The site on TusA, a sulfurtransferase from Buchnera aphidicola, posed a mixed chemical problem: exposed aromatic and aliphatic side chains lay among lysines and acidic residues. A binder had to cover the greasy surface while leaving those charges either solvated or paired.

Target: MALTILNLTQFKCPDTIFMLKKNIRNLNNKNIILILTCDISTKWEIPLFCKFMKYQLITKEITYQPYKFLIKKNKK

Starting 94-residue minibinder: SSRIERIFDELLRKNPDLRDLIRALKSAFREFGPEALFLLQILANAYKRSESMLERLLEKMEDEGFEKVAIKVRENPEKFKEAMELFQRYWENQ

All structures and binding changes here were computed by a prediction model rather than measured.

## Variant 1: W91Y

My read on W91Y was that it probably made no real difference to predicted affinity. On binder helix 6, tyrosine lay against target K51 and F52 as tryptophan had, so the smaller ring seemed to do a similar job. Binder E92 also gained a salt bridge to target K51, but the starting design remained the running best.

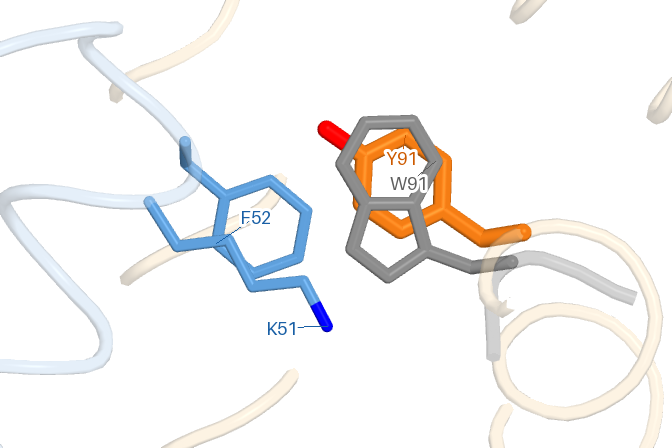
W91Y beside target K51 and F52, with the old side chain gray, the new one orange and target residues blue. In every panel, a dashed line is a polar contact in that particular model; the description keeps to bonds found in a majority of the models.

## Variant 2: I42V

Per the model, I42V probably enhanced recognition of the target. On binder helix 3, isoleucine had touched target I17 and E45, whereas valine, one carbon smaller, touched I17 and W44. Trading an acidic neighbor for an aromatic one may have suited this nonpolar side chain. V42 was carried forward.

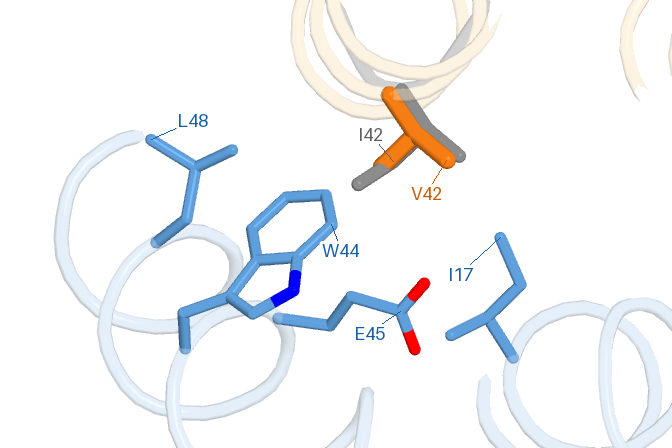
I42V among target I17, W44, E45 and L48.

## Variant 3: L37E and Q41N

In summary, L37E with Q41N was a large predicted setback. On helix 3, binder residue 37 still met target F52, but now put a carboxylate against the ring. The shorter N41 lost target L48 and only grazed W44. Helix 4 also lost contacts with target C13 and P14, although binder L43 gained P14 and F18, suggesting a shifted fit. Neither mutation was kept.

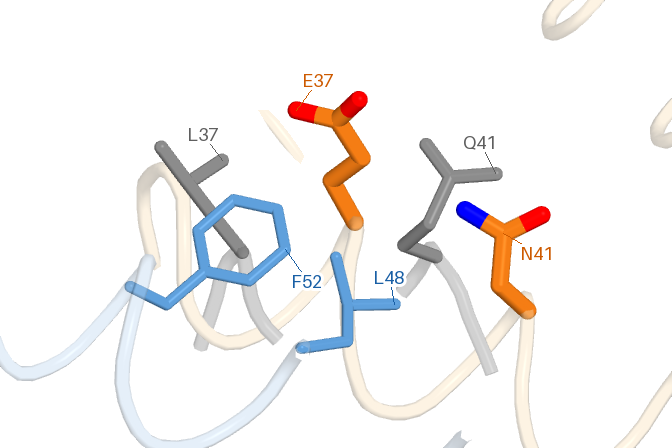
L37E and Q41N near target L48 and F52.

## Variant 4: K60R and W91Y

After K60R and W91Y, the binder was predicted to bind tighter. On helix 4, arginine kept lysine's salt bridge to target D15 and its contact with F18, while binder Y91 still covered target K51 and F52. These unchanged partners did not explain the gain. W91Y had been neutral earlier, but neither mutation was isolated in this background. Both were carried forward.

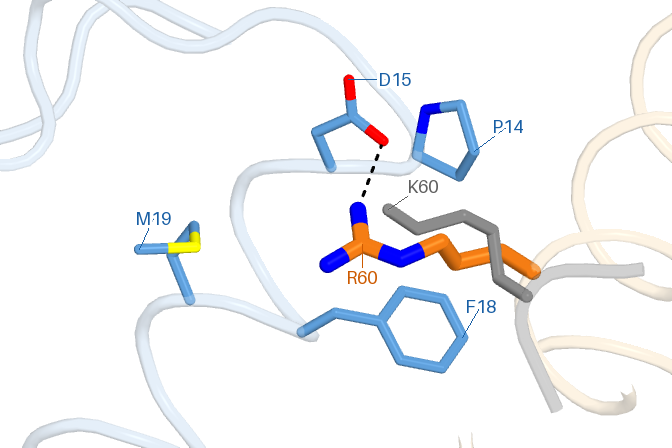
K60R beside target P14, D15, F18 and M19.

## Variant 5: L37V and L39K

Swapping in L37V and L39K gave a far weaker predicted binder, which the model could not place reliably. Binder L37 had covered target F52, and binder L39 had met target F18 and K21. Valine may have fallen short, and lysine may have repelled K21, but the effects could not be separated. Both helix 3 leucines stayed.

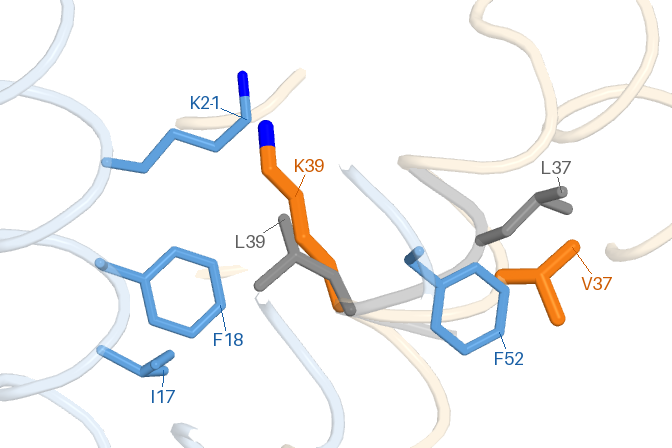
L37V and L39K with target I17, F18, K21 and F52.

## Variant 6: M53L and E92D

I read M53L with E92D as a probable gain in predicted affinity. On helix 4, binder residue 53 moved from target C13 to P14, whose ring offered leucine a plausible nonpolar partner. On helix 6, the shorter aspartate preserved the salt bridge to target K51. Either could have helped, and both joined the running best.

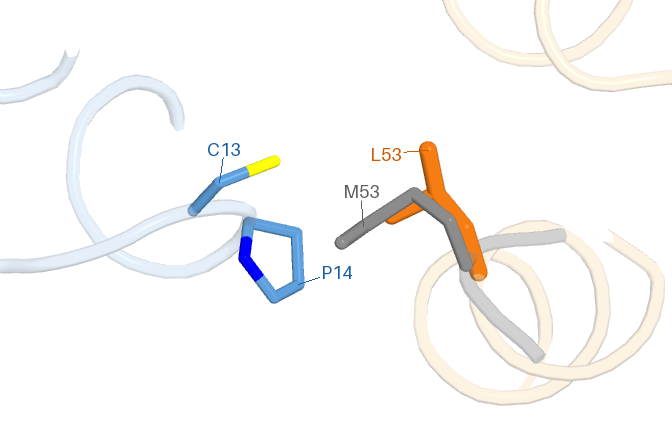
M53L beside target C13 and P14.

## Variant 7: N45D

According to the model, N45D probably impaired recognition. The helix 3 asparagine had rested on target W44, but aspartate only brushed L48, and binder V42 slipped from target W44 to E45. Repulsion from that target glutamate was one possible cause. The binder kept N45.

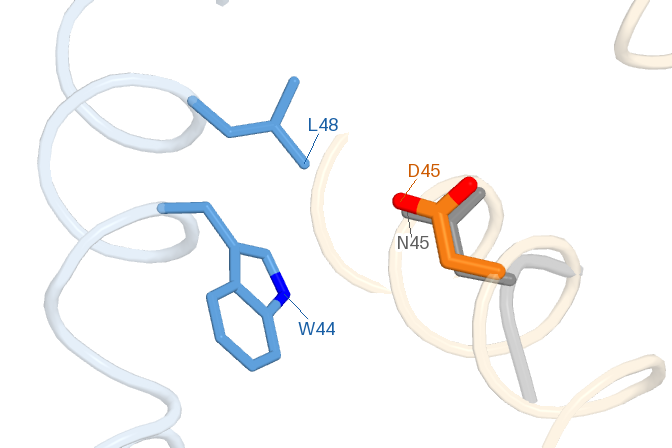
N45D near target W44 and L48.

## Variant 8: E35H and F38G

E35H with F38G amounted to a major predicted setback, with no dependable binding geometry. On helix 3, binder E35 had touched target K21 and M53, while binder F38 had nestled among target I17, E45, L48, F49 and F52. Glycine presumably emptied that largely hydrophobic patch and loosened the helix, though histidine may also have hurt. Both mutations were dropped.

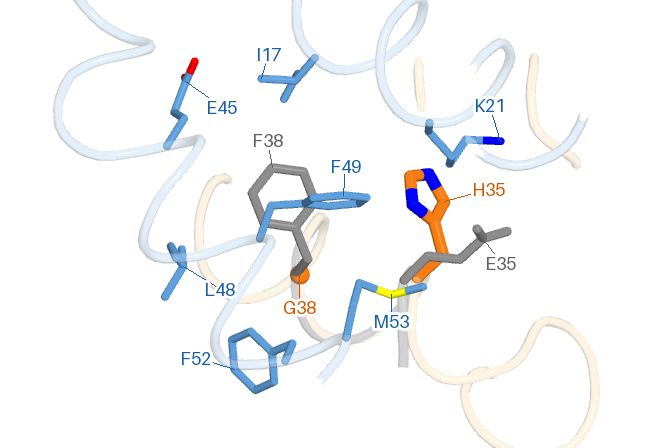
E35H and F38G laid onto the earlier pose, with target I17, K21, L48, F49, F52 and M53.

## Variant 9: D17E

After D17E, the binder was expected to bind as before. Neither acid made a lasting target contact from this binder loop, so the extra methylene probably had little to act on. D17 stayed.

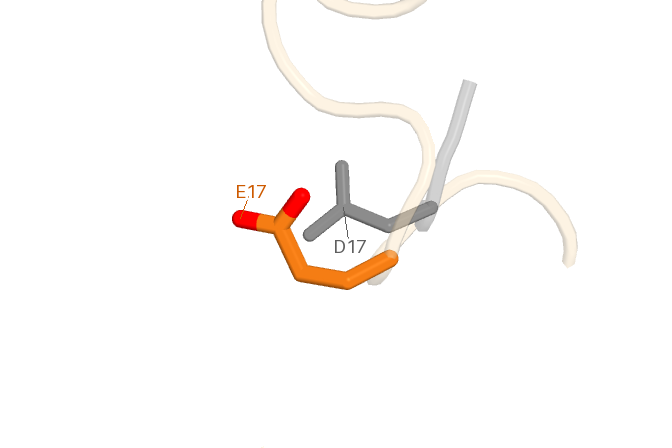
D17E, with no target residue close enough to draw.

## Variant 10: I4V and L57I

With I4V and L57I swapped in, modelled binding ended up much like that of the running best. Binder residue 4, on helix 1, had no persistent target contact either way. On helix 4, isoleucine covered target P14 and F18 as leucine had, suggesting some tolerance for different branching. Neither mutation was retained.

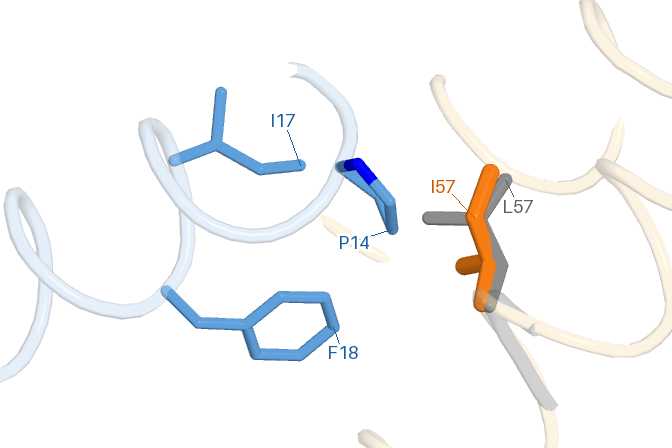
L57I beside target P14, I17 and F18.

## Variant 11: V42D and R60E

My take on V42D with R60E was a large loss in predicted affinity, and the model found no convincing placement. Aspartate put a charge where binder V42 had met target I17 and W44, while glutamate turned the partner of target D15 into a like charge. Either could have disrupted the interface, and both were discarded.

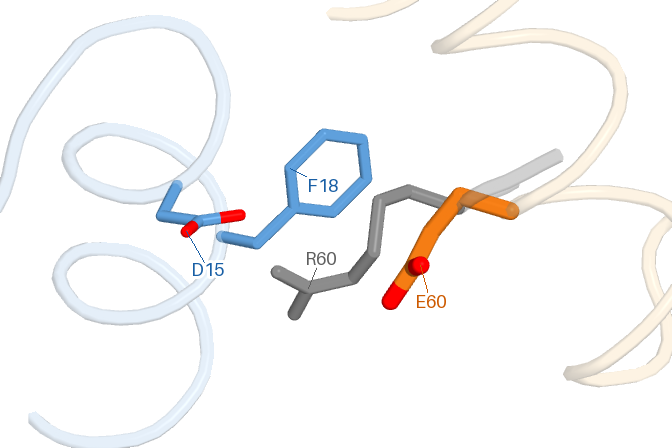
R60E laid onto the earlier pose, beside target D15 and F18.

## Variant 12: L37F

Per the model, L37F probably impaired recognition severely. Phenylalanine still touched target F52, and binder I4 now reached it too, so the contacts alone did not explain the loss. The larger ring may have crowded this part of the interface. L37 stayed.

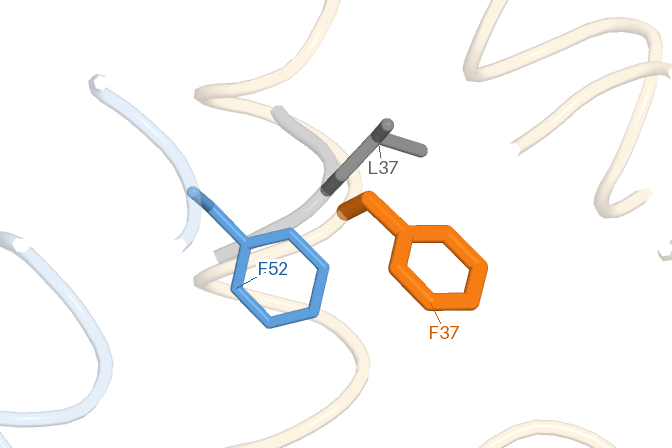
L37F beside target F52.

## Variant 13: Y91W

The predicted verdict on Y91W was a setback. Tyrosine had lain against target K51 and F52 and hydrogen-bonded to the K51 backbone, whereas tryptophan kept only the K51 packing. That hydrogen bond had not appeared in the first variant, which may explain why the two rings looked interchangeable then. Y91 stayed.

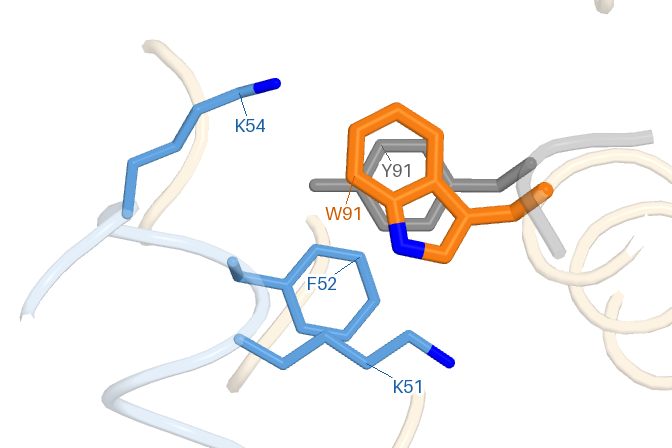
Y91W with target K51, F52 and K54.

## Variant 14: L37I

After L37I, the binder was predicted to bind more loosely. Both isomers touched target F52, so no lost partner accounted for it. Taken with the phenylalanine result, this suggested that leucine's shape mattered beyond its hydrophobicity, and L37 was retained.

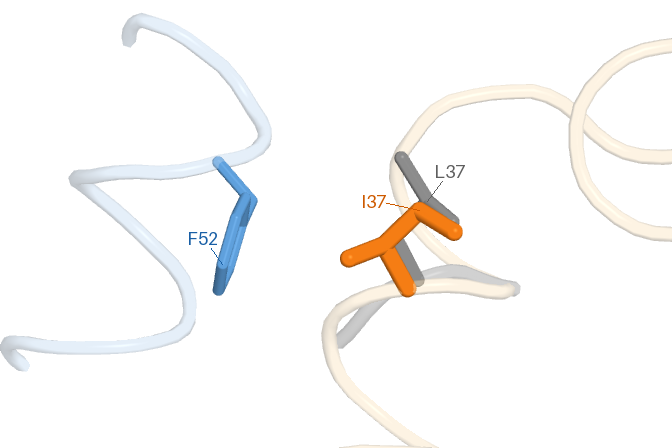
L37I beside target F52.

## Variant 15: F38Y

Swapping in F38Y left a much weaker predicted binder with no trustworthy pose. The only addition was a hydroxyl, on a ring that had sat among target I17, E45, L48, F49 and F52. That oxygen probably lacked either room or a hydrogen-bond partner. F38 stayed.

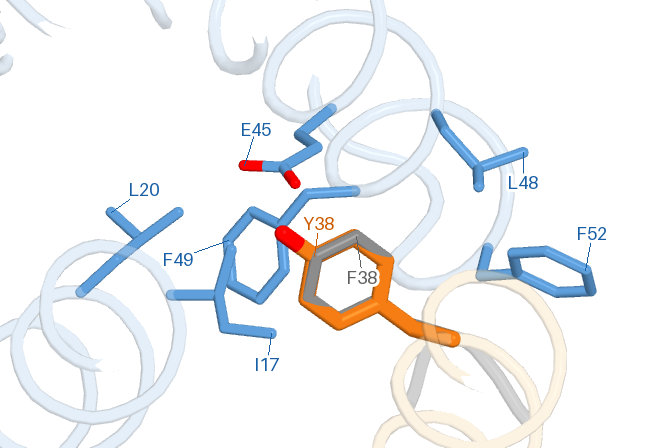
F38Y among target I17, L20, E45, L48, F49 and F52.

## Variant 16: E35G

I read E35G as a probable loss in modelled affinity. Glutamate had leaned on target K21 and M53, which glycine hardly reached, and binder E64 lost its salt bridge to target K21. New contacts from binder L39 to target I17 and binder V42 to target E45 apparently did not compensate. Glycine may also have destabilized helix 3. E35 stayed.

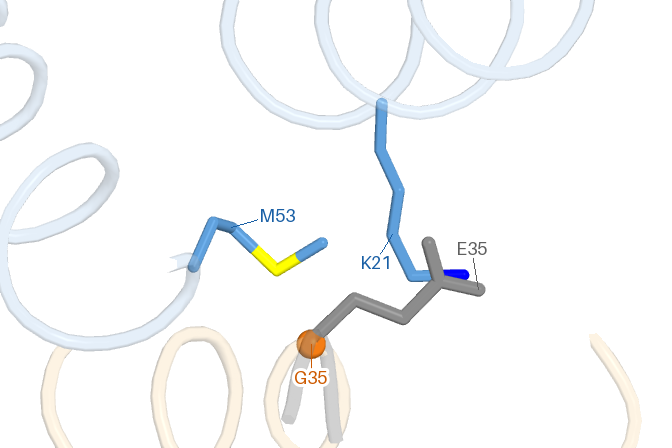
E35G near target K21 and M53.

## Variant 17: R56N

In the model, R56N probably weakened recognition. Both side chains touched target P14 from helix 4, but only arginine hydrogen-bonded to the backbone of target C13. Asparagine was likely too short to span the gap, and R56 stayed.

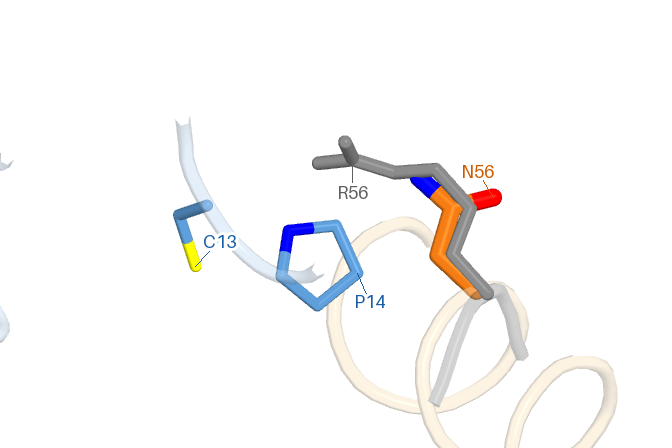
R56N beside target C13 and P14.

## Variant 18: Y91D

In short, Y91D was a predicted setback. Aspartate lost the hydrogen bond to the target K51 backbone and only skimmed K51 and F52. A negative charge near that lysine was apparently no substitute for tyrosine's reach and flat surface. The mutation was dropped.

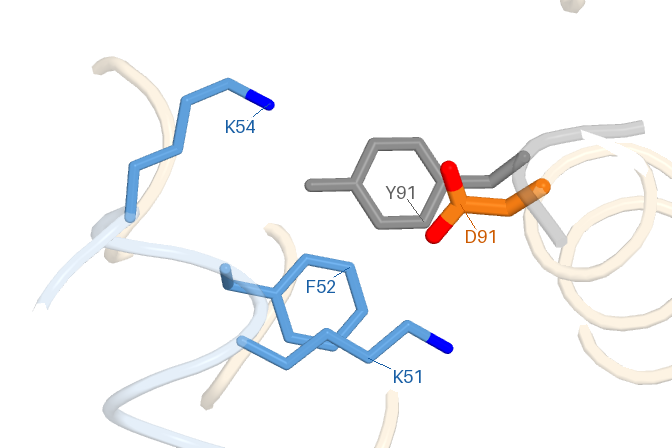
Y91D with target K51, F52 and K54.

## The final design and what this target wants

The overall best carried I42V, M53L, K60R, W91Y and E92D. It had a confidently modelled interface and was predicted to bind far better than the start.

Final sequence: SSRIERIFDELLRKNPDLRDLIRALKSAFREFGPEALFLLQVLANAYKRSESLLERLLERMEDEGFEKVAIKVRENPEKFKEAMELFQRYYDNQ

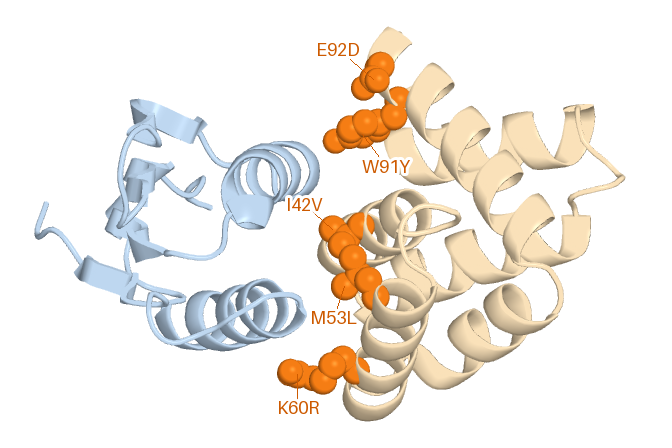
The final complex, with the target pale blue, the binder pale orange and side chains that differ from the start as orange spheres.

The predictions favored a closely fitted nonpolar center on binder helix 3: phenylalanine at 38 in the patch around target L48 and F49, leucine at 37 against target F52, and valine at 42 against target I17 and W44. Beside these, they favored glutamate over glycine at 35 and neutral asparagine over aspartate at 45.

On helix 4, the favored design placed aliphatic residues at 53 and 57 over target P14, with long arginines at 56 and 60 reaching the target C13 backbone and D15. On helix 6, it used tyrosine at 91 for both packing and a backbone hydrogen bond, and an acid at 92 for target K51. The choices at binder 53, 60 and 92, like retaining L39 and Q41, rested only on paired mutations.

The predictions argued against adding charge or polarity to the hydrophobic center, placing like charges together, and shortening side chains that reached the target backbone. At binder 37 and 38, even conservative substitutions were disfavored.